A nanobody against a YheU family protein from Bdellovibrio

Target sequence: MASEKRIALTNFVEIPMTALSDSILSGFIESFVRHHYPSSSESILIQKAIEVRTEIQNKELLIYFDLSDDTVHLIRAAKAYKKAL

Starting nanobody: EVQLVESGGGLVQAGGSLRLSCAASGFTISNSVMTWYRQAPGKEREWVAAINDDNTTNYADSVKGRFTISRDNSKNTVYLQMNSLKPEDTAVYYCNVLRLLTGGTFTTYWGQGTQVTVSS

The site combines helical residues of the target (T18, A19, I24, G27, F28), strand residues (V13, F65, D70, V72) and nearby loops. The nanobody's CDR1 and CDR2 meet the stretch from T18 to I24, while CDR3 reaches F28, F65 and V72. Framework residues also take part, with W47 against target P16, T18 and A19, and Y37 and R45 against V13.

All structures and binding effects described here are computed by a model, not measured in a laboratory. Residues are numbered sequentially along each chain, without an antibody numbering scheme. Substitutions are always in the nanobody, and each candidate is compared with the parent, the best design so far.

The first candidate changes A to G at position 50 and D to N at 53, both in CDR2. A50 rests on target A19, and D53 grazes I24. The pair is predicted to diminish binding sharply, and no reliable complex emerges. Losing the alanine methyl may matter, but the two effects cannot be separated.

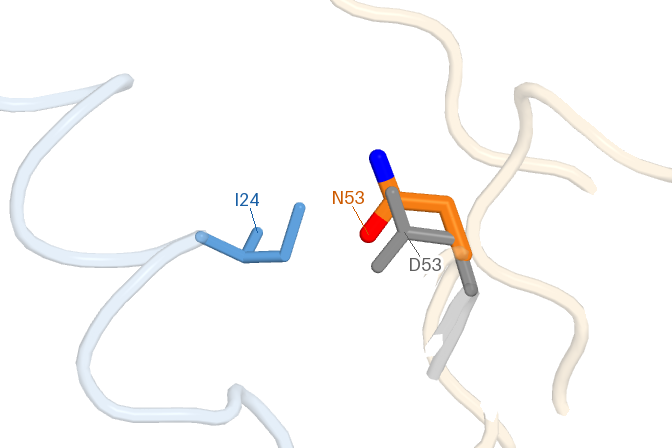
D to N at position 53 near target I24, with the old side chain gray, the new one orange and target residues blue. Throughout, dashed lines are the polar contacts of just the one model drawn; the text counts only contacts that most of the models share.

The next changes A to S at position 50, D to P at 53 and, in CDR3, L to R at 98, where leucine contacts target F65. The calculation strongly disfavors it and cannot place it with confidence. A charge on a nonpolar patch or a proline constraining CDR2 could be responsible.

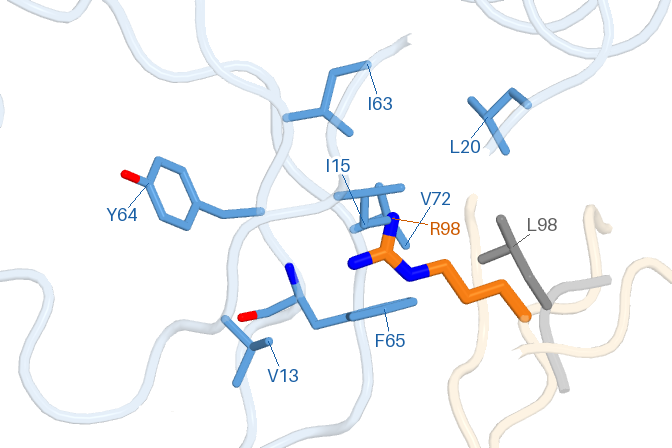
L to R at position 98, laid onto the parent's pose, near target V13, I15, L20, F65 and V72.

V to H at position 33 in CDR1 comes with N to F at 52 in CDR2. V33 touches target I24, while N52 lies against L20 and S21 and hydrogen bonds to the backbone of A19 and S21. This candidate is predicted to boost binding and becomes the parent. H33 now bonds to the A19 backbone and contacts L20 and I24, and F52 covers A19, L20 and S21, although A50 and N58 lose some packing. The pair plausibly succeeds by burying more surface while still satisfying a backbone polar group.

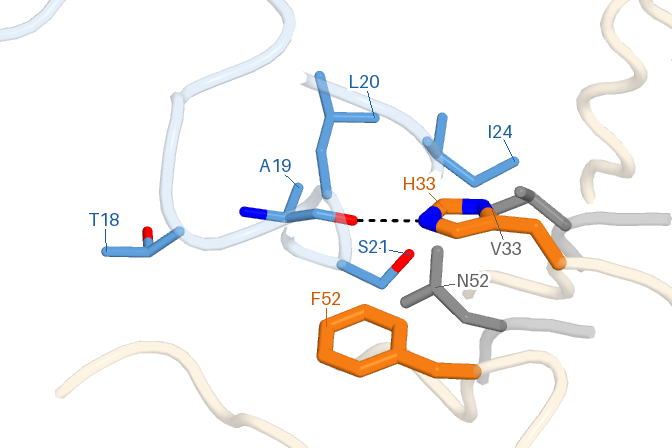
V to H at position 33 and N to F at 52, with target T18, A19, L20, S21 and I24.

Three aromatic substitutions follow in CDR3: N to Y at position 96, L to F at 98 and L to Y at 100. N96 and L98 touch target F65, and L100 touches G27. The candidate is far inferior by the score, with no dependable pose. Three added rings may be more than this space accommodates.

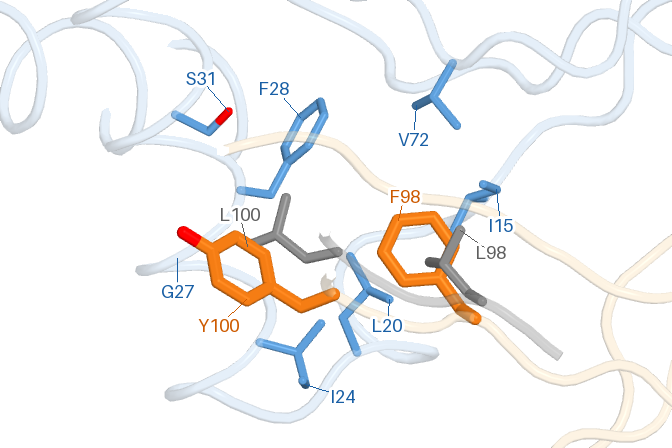
L to F at position 98 and L to Y at 100, near target I15, L20, I24, G27 and F28.

Another candidate changes H to V at position 33 and F to D at 52, the residues covering target A19 to I24. It is predicted to be very damaging, and its placement is uncertain. It differs from the starting nanobody only by D52, which suggests that a carboxylate suits this surface of backbone carbonyls and nonpolar groups poorly.

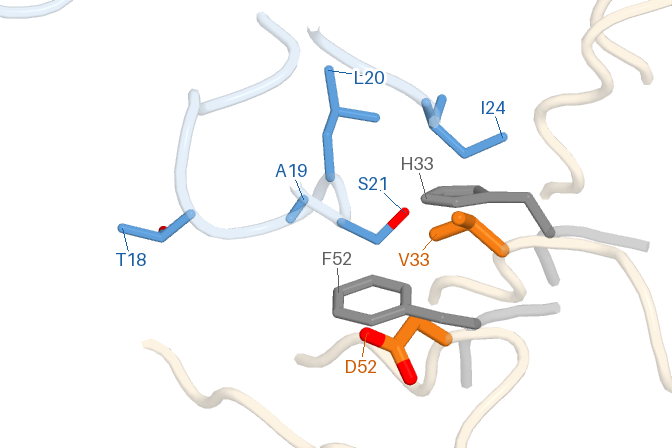
H to V at position 33 and F to D at 52, beside target T18 to S21 and I24.

In CDR3, N to H at position 96 accompanies F to P at 106. N96 touches target F65, and F106 sits among I24, F28 and V72. The calculation disfavors the pair. H96 keeps the F65 contact, while P106 retains F28 and V72 but no longer reaches I24. The smaller ring probably fills this hydrophobic patch less completely.

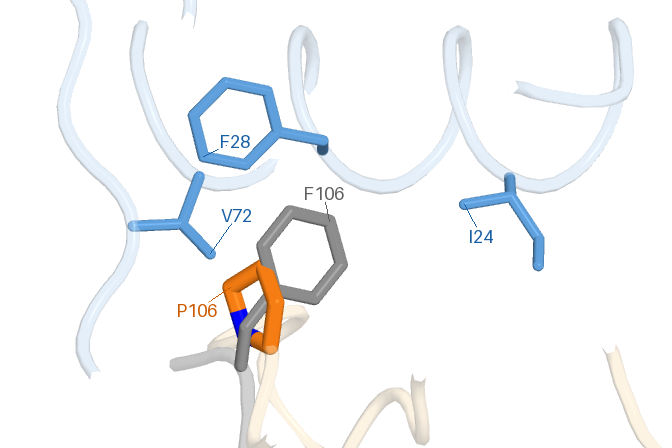
F to P at position 106, with target I24, F28 and V72.

The next candidate alters CDR2, with A to T at position 50, F to T at 52 and N to D at 58. A50 now only brushes target A19, F52 covers A19 to S21, and N58 bonds to the T18 backbone. Predicted binding falls steeply, and the model finds no convincing arrangement. Loss of the ring and of the amide's hydrogen bond donor may both contribute.

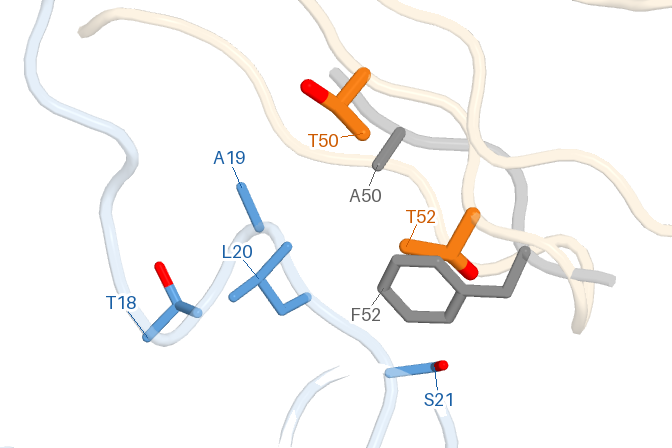
A to T at position 50 and F to T at 52, beside target T18 to S21.

A to E at position 50 is then combined with F to L at 106 and T to R at 108. The original residues lie, respectively, near target A19, on the patch around F28, and against F65 and D70. The combination is heavily disfavored and yields no trustworthy pose. Two long charged side chains may be hard to bury here, and leucine offers less surface than phenylalanine.

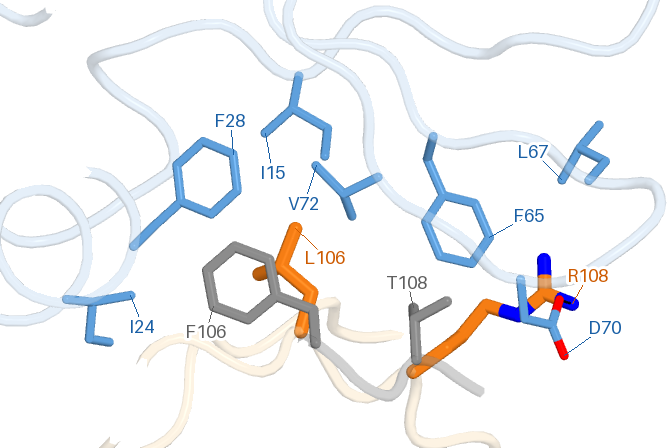
F to L at position 106 and T to R at 108, near target I24, F28, F65, D70 and V72.

N to G at position 58 and L to N at 98 replace the residues that meet the target's T18 backbone and F65. This candidate is much inferior by the score, and its binding mode is unresolved. It presumably gives up both a hydrogen bond and a nonpolar contact.

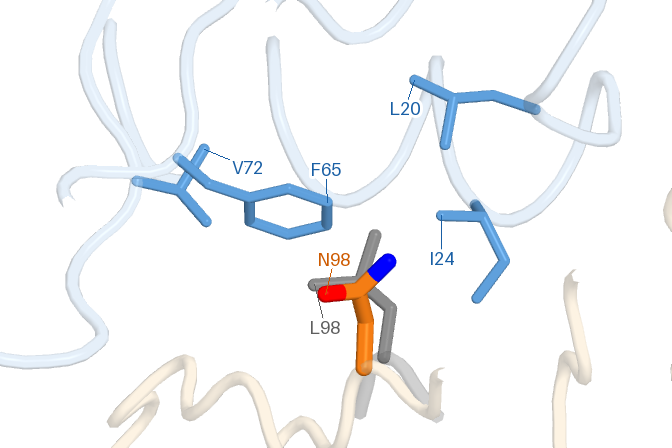
L to N at position 98, laid onto the parent's pose, with target L20, I24, F65 and V72.

The following candidate changes N to G at position 96 and T to L at 108. Both original residues touch target F65, and T108 also touches D70. The pair is predicted to be highly advantageous and becomes the parent. G96 makes no lasting contact, while L108 lies against I15 and F65. Elsewhere in the nanobody, F106 gains target I15 and L20, the G103 backbone bonds to S31, and Y37 loses F65. Leucine suits this nonpolar surface and glycine may give CDR3 room to settle, though neither can be credited alone.

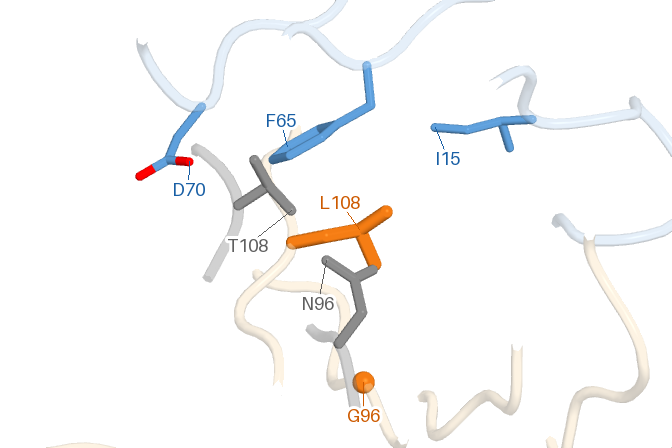
N to G at position 96 and T to L at 108, with target I15, F65 and D70.

Next come G to Y at position 104 and F to K at 106. G104 skims target G27, F28 and S31, while F106 contacts I15, L20, I24, F28 and V72. The calculation disfavors this candidate by a wide margin. Y104 finds no stable partner, K106 merely grazes V72, and the hydrogen bonds from nanobody H33, G103 and T107 disappear. Putting a charge in place of the central hydrophobic anchor likely loosens the wider interface.

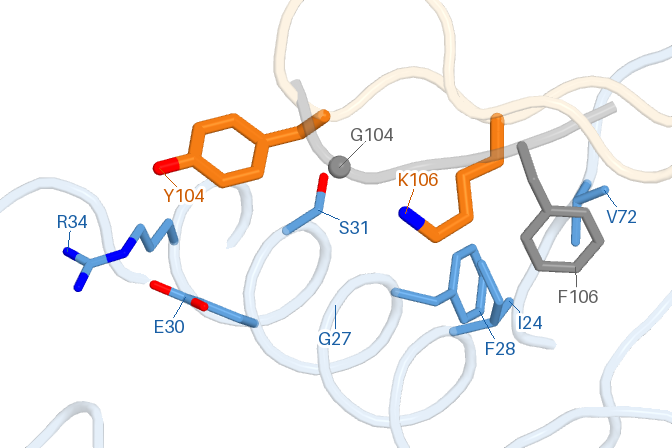
G to Y at position 104 and F to K at 106, near target I24, G27, F28, S31 and V72.

F to G at position 52 and L to A at 108 shorten the side chains lying on target A19 to S21 and on I15 and F65. Binding is predicted to diminish greatly. G52 retains only a faint contact with S21. A108 keeps F65 and forms a backbone hydrogen bond with D70 but loses I15, and L98 leaves target I24. The added bond apparently cannot repay the lost packing.

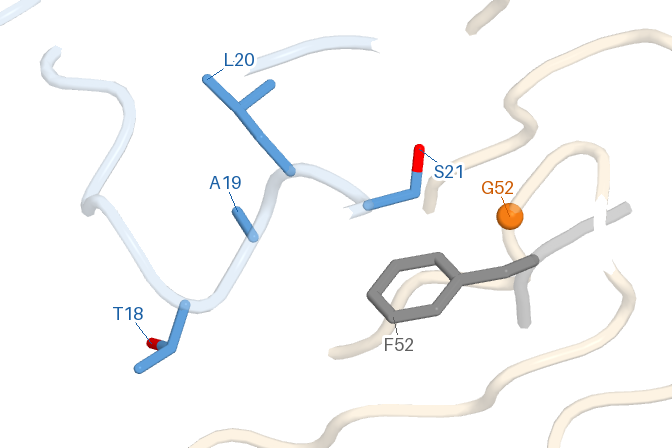
F to G at position 52, beside target T18 to S21.

Three substitutions are spread across the CDRs: S to R at position 30, T to I at 57 and T to R at 105. S30 and T57 have no consistent target contact, and T105 brushes target F28, S31 and V72. The candidate is superior by the score and becomes the parent. R30 and I57 remain clear of the target, and R105 only grazes S31, so the contacts do not explain the gain.

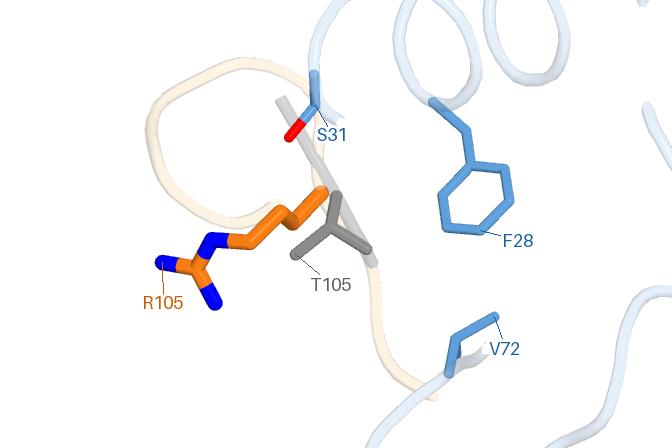
T to R at position 105, with target F28, S31 and V72.

R to L at position 105, next to target S31, is paired with F to M at 106, in the hydrophobic patch. The pair is predicted to be severely damaging. L105 makes no steady contact, and M106 keeps L20, F28 and V72 but loses I15 and I24. Nanobody L98 and L100 gain some packing, yet L108 leaves I15 and the bonds from G104 to F28 and T107 to D70 vanish. Flexible methionine may support the loop less well than a broad ring.

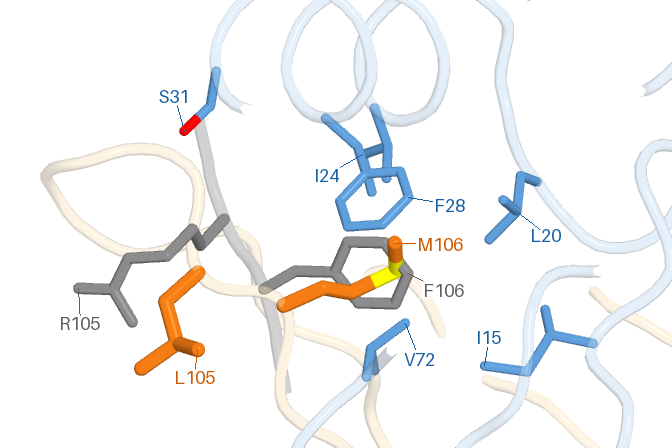
R to L at position 105 and F to M at 106, near target I15, L20, I24, F28, S31 and V72.

Another candidate changes H to G at position 33, F to L at 52 and G to R at 104. H33 and F52 cover target A19 to I24, and G104 shares a backbone hydrogen bond with F28. It is strongly disfavored by the calculation. L52 keeps the same partners, and R104 preserves the bond while adding contact with G27 and a salt bridge to target E30. G33, however, loses all the histidine's contacts, which may outweigh these gains.

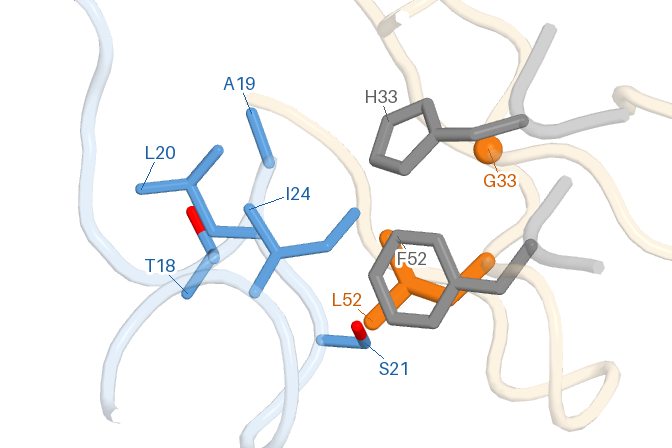
H to G at position 33 and F to L at 52, with target T18 to S21 and I24.

N to D at position 58 and G to L at 104 replace residues bonded to the backbone of target T18 and F28. Binding is predicted to diminish markedly. Both bonds are lost: D58 hardly reaches T18, and L104 leans on G27 and E30 instead. Nanobody L100 gains I24 as H33 loses it. Aspartate cannot donate a side-chain hydrogen bond as asparagine does, and leucine may shift the CDR3 backbone.

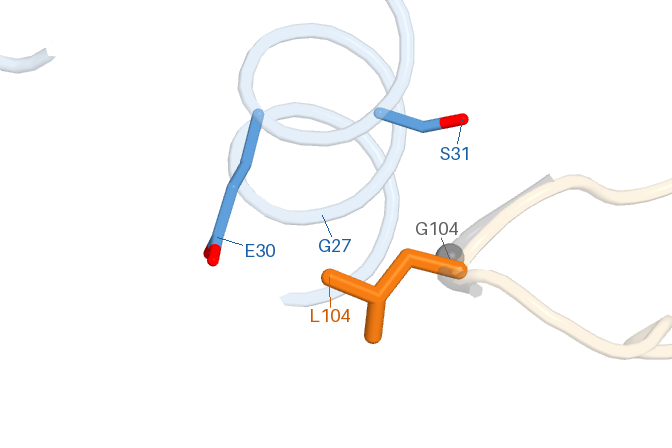
G to L at position 104, with target G27, E30 and S31.

The best design overall carries R30, H33, F52, I57, G96, R105 and L108. It is far superior to the start by the score, and its interface is predicted with confidence.

Final nanobody: EVQLVESGGGLVQAGGSLRLSCAASGFTIRNSHMTWYRQAPGKEREWVAAIFDDNTINYADSVKGRFTISRDNSKNTVYLQMNSLKPEDTAVYYCGVLRLLTGGRFTLYWGQGTQVTVSS

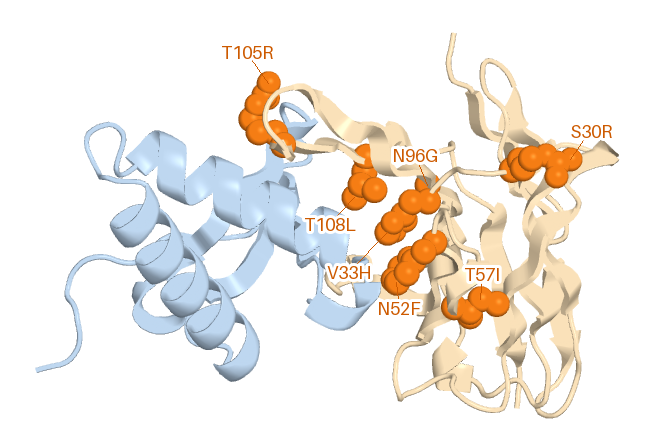
The final complex, with the target pale blue, the nanobody pale orange and side chains that differ from the start as orange spheres.

The predictions favor a binder that covers this target's nonpolar surface and hydrogen bonds to its exposed backbone. In CDR3, that means phenylalanine at position 106 among target I15, L20, I24, F28 and V72, leucine at 98 against I24, and leucine at 108 against I15 and F65, paired with glycine at 96. Glycines at 103 and 104 bond through their backbones to S31 and F28, while T107 bonds to the D70 backbone. Along target T18 to I24, the favored set is histidine at 33, phenylalanine at 52 and asparagine at 58, supported by framework W47.

The calculations argue against smaller or charged side chains at 52, 106 and 108, polar ones at 98, aspartate at 58 and several added rings in CDR3. Every candidate replacing A50 or G104 is also disfavored, even one that gains a salt bridge. Because all candidates combine substitutions, these preferences are firmer for groups of residues than for any single position.